Side-chain substitutions in a minibinder against a MerR family regulator

The site on this MerR family transcriptional regulator from Bacillaceae posed a problem of mixed chemistry. Its helices carry leucine, isoleucine and aromatic side chains close to amides, hydroxyls and charges. A binder has to cover such nonpolar surface without stripping water from polar groups and leaving them unpartnered.

Target sequence: MKECFSIGEVSRLFNVKISALRYYDEIGLLKPEYKDGQTNYRYYSTQQFERLDTIKYLRALGLPINKLLDFYNSQNTNTLLHLLKSQQAEIDR

Starting minibinder, 90 residues: SRRRRRRREFRSILLKLARAPPSEWSEGFAEVARFREEVKDEEDERLKEMVDIAAFAKKKPKYVKAISRALLLILEVDEEKERERERERQ

All structures and binding effects described here were computed, not measured.

In the starting model, binder helix 3 ran along the target from Thr77 to Ile91, and binder helix 4 lay across a patch that included target Tyr57, Leu61, Phe71, Leu80 and Leu84. Each mutant carried a substitution in the binder and was compared with the baseline, the best design up to that point.

The predicted affinity class for p.Ile67Phe was improved. Binder Ile67, in helix 4, had only grazed target Leu61 and Leu84, whereas phenylalanine packed against both and reached target Ile91. The larger ring probably filled nonpolar space that isoleucine left open, outweighing the loss of a salt bridge between binder Arg69 and target Glu50. This mutant became the baseline.

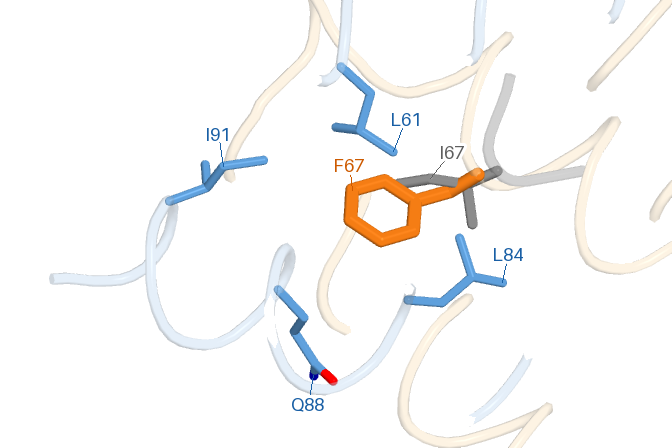
The p.Ile67Phe substitution, with the old side chain in gray, the new one in orange, and target Leu61, Leu84, Gln88 and Ile91 in blue. In every panel, a dashed line is a polar contact in that particular model; some don't hold up in repeat predictions, and the text doesn't count them.

Introducing p.Tyr63Lys was predicted to leave binding essentially intact. Binder Tyr63, early in helix 4, had rested on target Leu61 and Ile91. Lysine kept the Leu61 contact and hydrogen-bonded to target Gln87, as binder Lys60 now did too. The new polar contacts may have offset the lost ring packing. The baseline kept Tyr63.

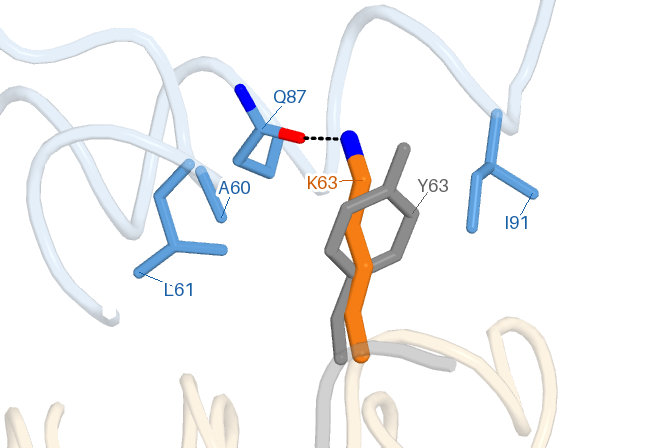
The p.Tyr63Lys substitution beside target Ala60, Leu61, Gln87 and Ile91.

The modeled complex suggested that p.Phe56Arg greatly tightened binding. At this helix 3 position, both side chains lay against target Gln88. Elsewhere, binder Met50 gained packing on target Leu81, and binder Ile53 gained a backbone hydrogen bond with Gln88. A flexible, charged side chain may have suited this polar stretch better than a ring and let the helix settle against the target. Arg56 was carried forward with Phe67.

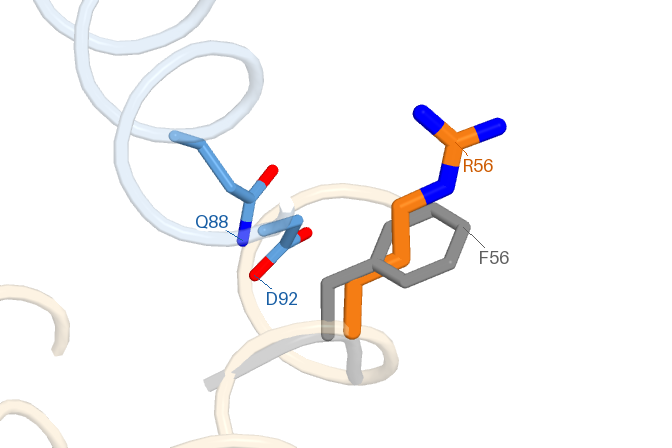
The p.Phe56Arg substitution with target Gln88 and Asp92.

In silico, the affinity of p.Phe67Ile declined sharply relative to the baseline. Binder Phe67 had by now been packing against target Leu61, Gln88 and Ile91, and the restored isoleucine only brushed the first two. Binder Met50 also left target Leu81. The reversion supported the idea that this position needed the ring's reach, and Phe67 stayed.

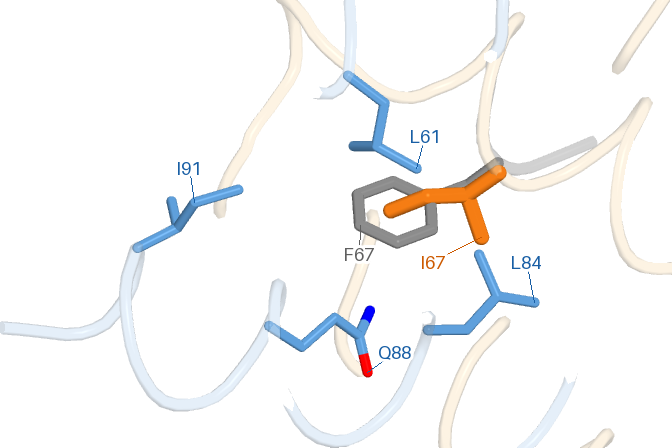
The p.Phe67Ile substitution among target Leu61, Leu84, Gln88 and Ile91.

For p.Asp78Gln, the computed effect on target binding was negligible. Binder Asp78, in helix 4, had hydrogen-bonded to target Thr77, while glutamine simply leaned on it. Hydrogen bonds that compete with water often contribute little net energy, which could explain the even trade. Asp78 was retained.

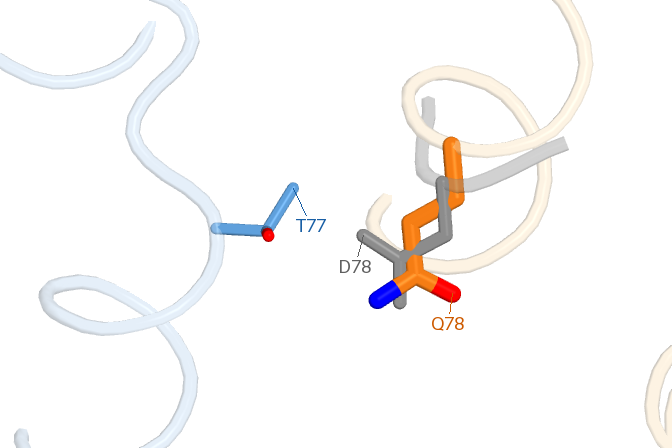
The p.Asp78Gln substitution next to target Thr77.

Against the target, the p.Ala66Val form was predicted to perform far worse than the baseline. Both residues at this helix 4 position contacted target Tyr57 and Leu61, but with valine, binder Met50 lost target Leu81 and binder Leu73 lost target Leu80. The branched side chain may have wedged the helices apart where alanine allowed a close approach, and valine is also less comfortable in a helix. Ala66 stayed.

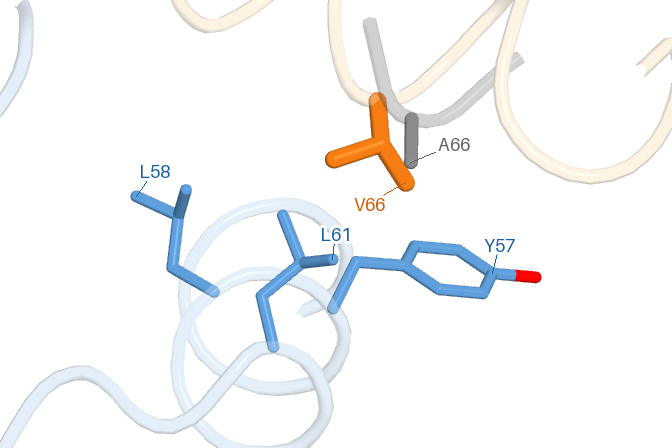
The p.Ala66Val substitution facing target Tyr57, Leu58 and Leu61.

Predicted affinity for p.Leu73Arg was compromised. Binder Leu73, in helix 4, had nestled against target Phe71 and Leu80. Arginine gave up both and lay against target Thr54, probably because its charged tip was a poor match for that nonpolar pair. The substitution was dropped.

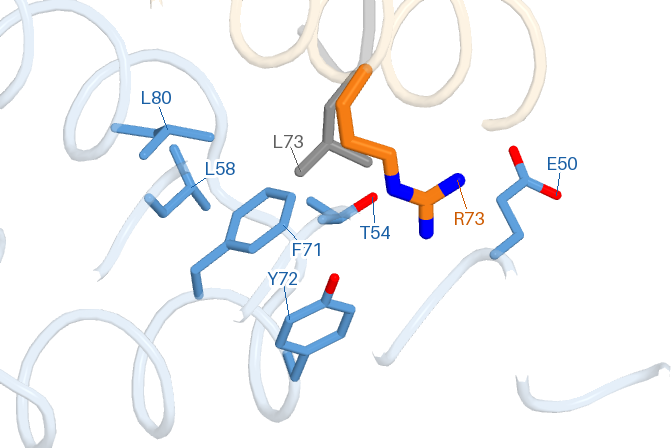
The p.Leu73Arg substitution with target Glu50, Thr54, Leu58, Phe71, Tyr72 and Leu80.

Introducing p.Glu49Gln left modeled binding about where it was. Binder Glu49, in helix 3, had formed a salt bridge with target Lys85, whereas the neutral amide made only glancing contact with target Leu81 and Lys85. The ion pair apparently added little, perhaps because water solvated the separate charges nearly as well. The baseline kept Glu49.

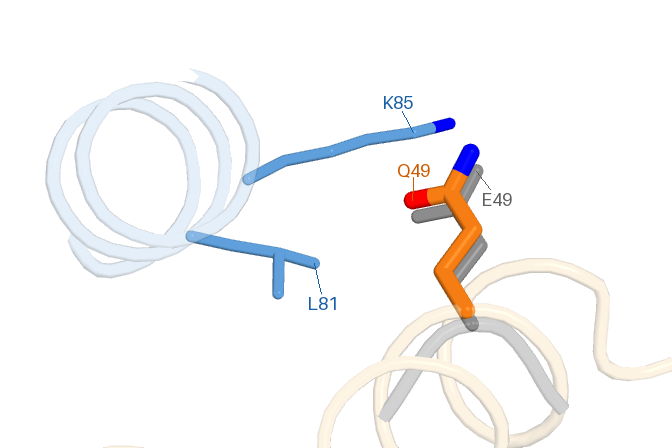
The p.Glu49Gln substitution near target Leu81 and Lys85.

The modeled complex suggested that p.Ile74Phe loosened binding relative to the baseline. Binder Ile74, in helix 4, had fitted against target Thr77, Leu80 and Leu81. Phenylalanine held the two leucines but lost Thr77. A flat ring seemed to match this spot less well than a compact branched chain, despite offering more nonpolar surface. Ile74 was retained.

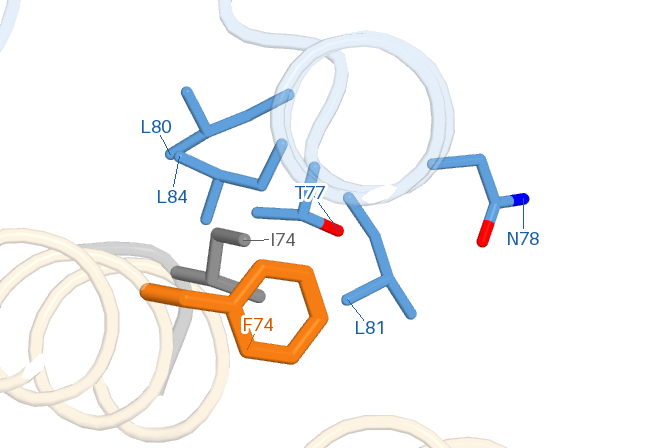
The p.Ile74Phe substitution among target Thr77, Asn78, Leu80, Leu81 and Leu84.

In silico, the affinity of p.Arg46Gln improved over the baseline. Binder Arg46, in helix 3, had hydrogen-bonded to target Thr77 and Asn78 and packed against these and target Leu81. Glutamine kept just the Asn78 bond and the Leu81 packing. Binder Asp78 gained packing on Thr77, while binder Glu49 lost its salt bridge to target Lys85. The contacts did not readily explain the gain, although a shorter, neutral side chain may have cost less to desolvate and hold in place. Gln46 joined Arg56 and Phe67 in the baseline.

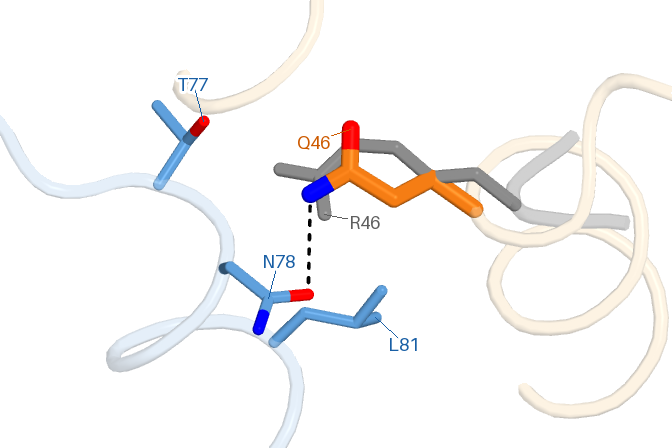
The p.Arg46Gln substitution beside target Thr77, Asn78 and Leu81.

For p.Ile53Tyr, the computed effect on binding was strongly unfavorable. Binder Ile53, in helix 3, had contacted target Lys85 and Gln88, with a backbone hydrogen bond to the latter. Tyrosine added target Leu84 but lost that bond. Binder Gln46 and Glu49 came off target Leu81 and binder Arg56 came off Gln88, although Gln46 gained a hydrogen bond to target Thr77. The bulky ring probably displaced helix 3, and it was not kept.

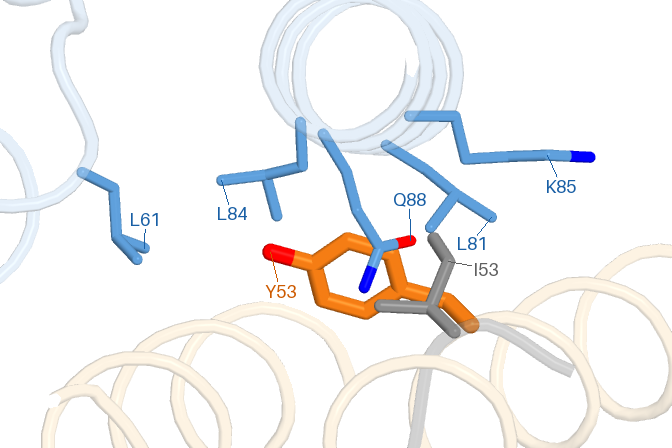
The p.Ile53Tyr substitution with target Leu61, Leu81, Leu84, Lys85 and Gln88.

The p.Gln46Glu form was predicted to perform on a par with the baseline. Like glutamine, glutamate hydrogen-bonded to target Asn78 and rested on target Leu81, though binder Arg56 lost its packing on target Gln88. The two side chains are similar in shape and both accept hydrogen bonds, which may be why the negative charge was tolerated. Gln46 stayed.

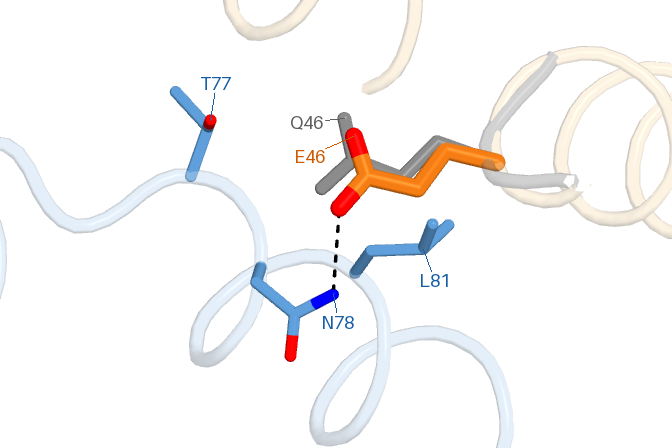
The p.Gln46Glu substitution beside target Thr77, Asn78 and Leu81.

The predicted affinity class for p.Ile53Val was unaltered. Valine preserved the backbone hydrogen bond with target Gln88 but lost isoleucine's packing on that residue and target Lys85. Binder Gln46 and Glu49 traded their contacts with target Leu81 for a hydrogen bond to target Thr77 and a salt bridge to Lys85, respectively. Set beside the tyrosine result, this suggested that compact size and the backbone bond mattered more here than extensive packing. Ile53 was retained.

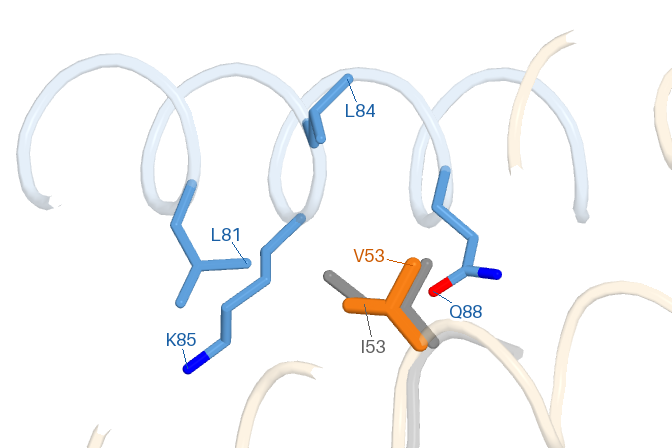
The p.Ile53Val substitution facing target Leu81, Leu84, Lys85 and Gln88.

Introducing p.Phe67Tyr lowered predicted binding. The ring still met target Leu61 and Gln88 and gained a hydrogen bond to target Gln87, but lost target Ile91. Binder Met50 and Ile53 lost packing on target Leu81 and Gln88, respectively, while polar links formed from binder Gln46 to target Thr77 and from binder Glu49 to target Lys85. Accommodating the hydroxyl seemingly cost more in packing than the polar contacts returned. Phe67 stayed.

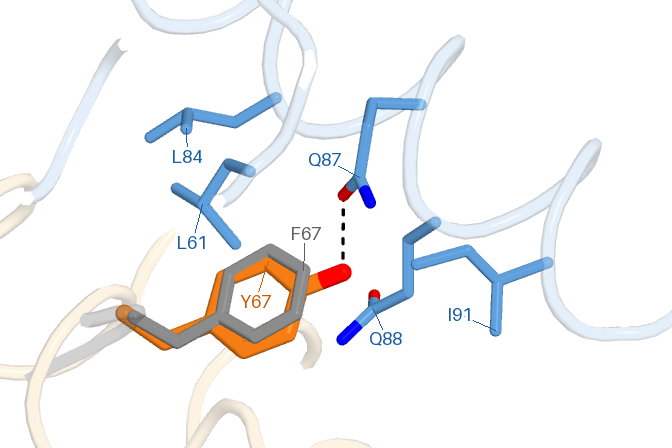
The p.Phe67Tyr substitution among target Leu61, Leu84, Gln87, Gln88 and Ile91.

Modeling suggested that p.Tyr63Lys, now made on the baseline containing Gln46 and Arg56, greatly loosened binding. Lysine kept tyrosine's contacts with target Leu61 and Ile91 and hydrogen-bonded to the backbone of target Ala60, without its earlier bond to target Gln87. Binder Gln46 gained a hydrogen bond to target Thr77, but it and binder Met50 left target Leu81, and the baseline's salt bridge between binder Arg56 and target Asp92 broke. The interface may have come to depend on the ring to hold its position, so that a previously neutral substitution became costly. Tyr63 was kept.

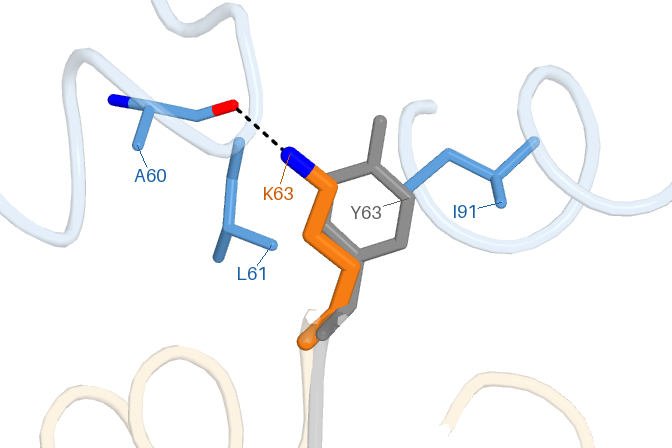
The p.Tyr63Lys substitution with target Ala60, Leu61 and Ile91.

In silico, the affinity of p.Tyr63Ala fell far below that of the baseline. Alanine scarcely reached target Leu61 and Ile91, which tyrosine had covered, and binder Met50 lost target Leu81. New packing of binder Phe67 on target Leu84 and a salt bridge from binder Glu49 to target Lys85 apparently could not make up for the missing ring. The baseline was unchanged.

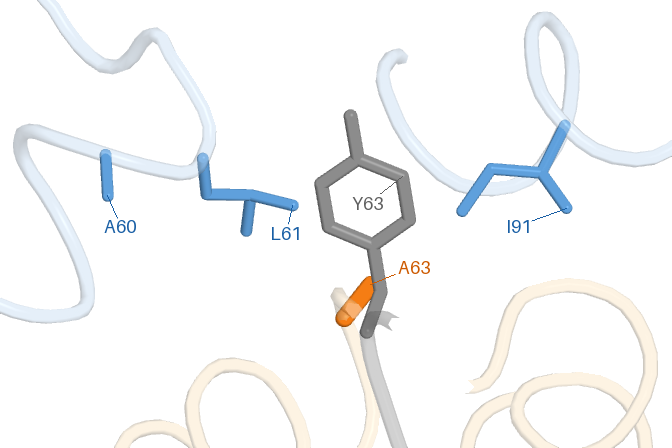
The p.Tyr63Ala substitution with target Ala60, Leu61 and Ile91.

For p.Lys60Leu, no appreciable effect on binding was computed. Both side chains, in the loop between binder helices 3 and 4, lay against target Ile91 and Asp92. Binder Arg56 lost its salt bridge to Asp92 as binder Lys59 came into contact with that residue. Binder Ile53 shifted its packing from target Gln88 to Leu81, and binder Gln46 gained a hydrogen bond to target Thr77. These changes may have roughly canceled, and Lys60 stayed.

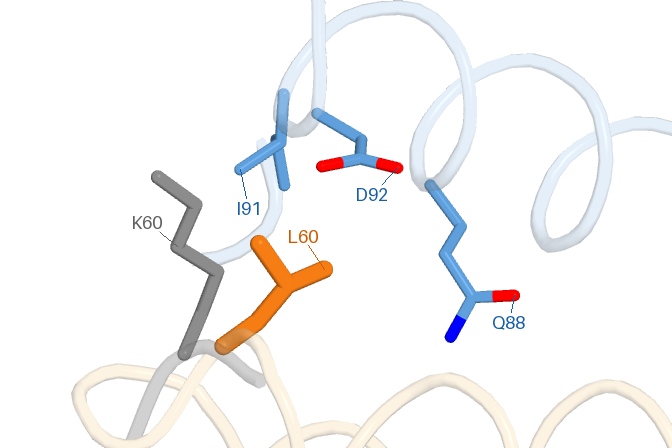
The p.Lys60Leu substitution near target Gln88, Ile91 and Asp92.

Against the target, the p.Ala70Glu form was predicted to perform far worse than the baseline. Binder Ala70, in helix 4, had sat against target Leu84. The mutant could not be placed reliably on the target, so its contacts were unknown. A plausible cause was the forcing of a larger, charged group into a tight nonpolar space. Ala70 was retained.

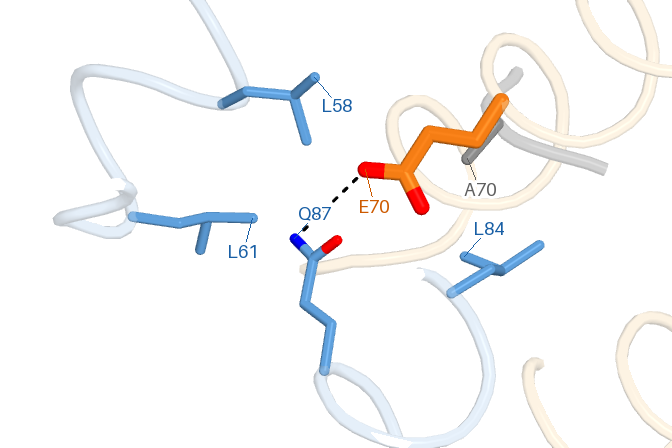
The p.Ala70Glu substitution with target Leu58, Leu61, Leu84 and Gln87.

Predicted affinity for p.Phe67Leu was compromised. Leucine held target Leu61 but lost the ring's contacts with target Gln88 and Ile91, while binder Gln46 gained a hydrogen bond to target Thr77. As with isoleucine, nonpolar character alone seemed insufficient without the span of phenylalanine. The substitution was dropped.

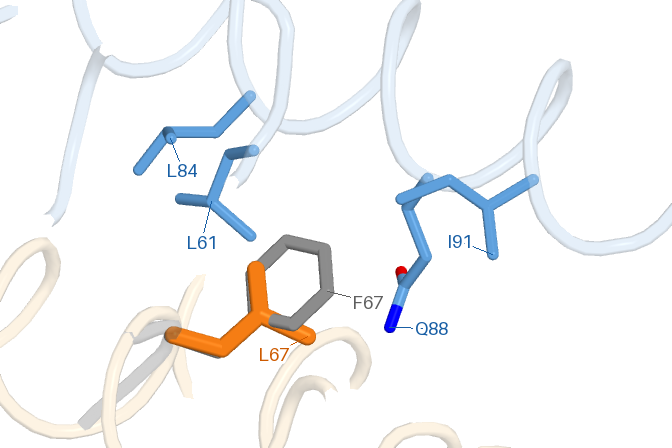
The p.Phe67Leu substitution among target Leu61, Leu84, Gln88 and Ile91.

The best design overall was p.Arg46Gln/p.Phe56Arg/p.Ile67Phe. It was predicted to bind far better than the starting minibinder, and its interface was modeled with confidence.

Final sequence: SRRRRRRREFRSILLKLARAPPSEWSEGFAEVARFREEVKDEEDEQLKEMVDIAARAKKKPKYVKAFSRALLLILEVDEEKERERERERQ

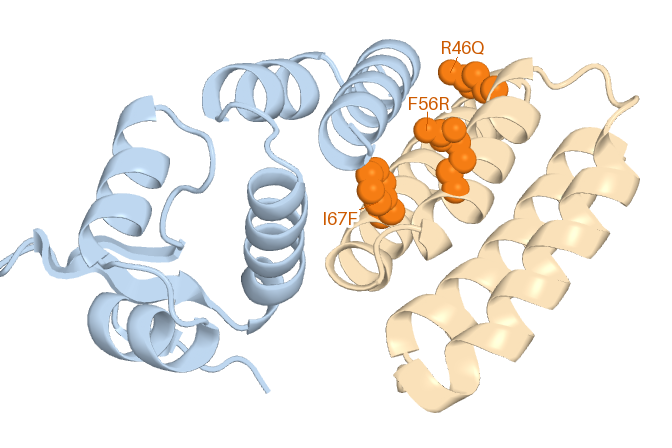
The whole final complex, with the target in pale blue, the binder in pale orange, and the side chains that differ from the start as orange spheres.

Taken together, the predictions favored a closely fitted, mostly nonpolar face on binder helix 4. Phenylalanine at position 67, spanning target Leu61, Gln88 and Ile91, was preferred to isoleucine, leucine and tyrosine. Tyrosine at 63 covered target Leu61 and Ile91, and was interchangeable with lysine only in the earlier background. Alanine was favored at 66, against target Tyr57 and Leu61, and at 70, against target Leu84. Aliphatic side chains at 73 and 74 suited the surface around target Phe71, Leu80 and Leu81.

On binder helix 3, the predictions favored arginine at 56 beside target Gln88 and Asp92, a compact isoleucine or valine at 53, and glutamine or glutamate at 46 to hydrogen-bond with target Asn78. Binder positions 49, 60 and 78 each tolerated the one uncharged replacement tried. The models argued against extra bulk at binder positions 53, 66 and 74, glutamate at 70, arginine at 73, and removal of the rings at 63 and 67 from the final design. Several of those changes also disturbed packing elsewhere in the interface, and added hydrogen bonds did not reliably make up for it.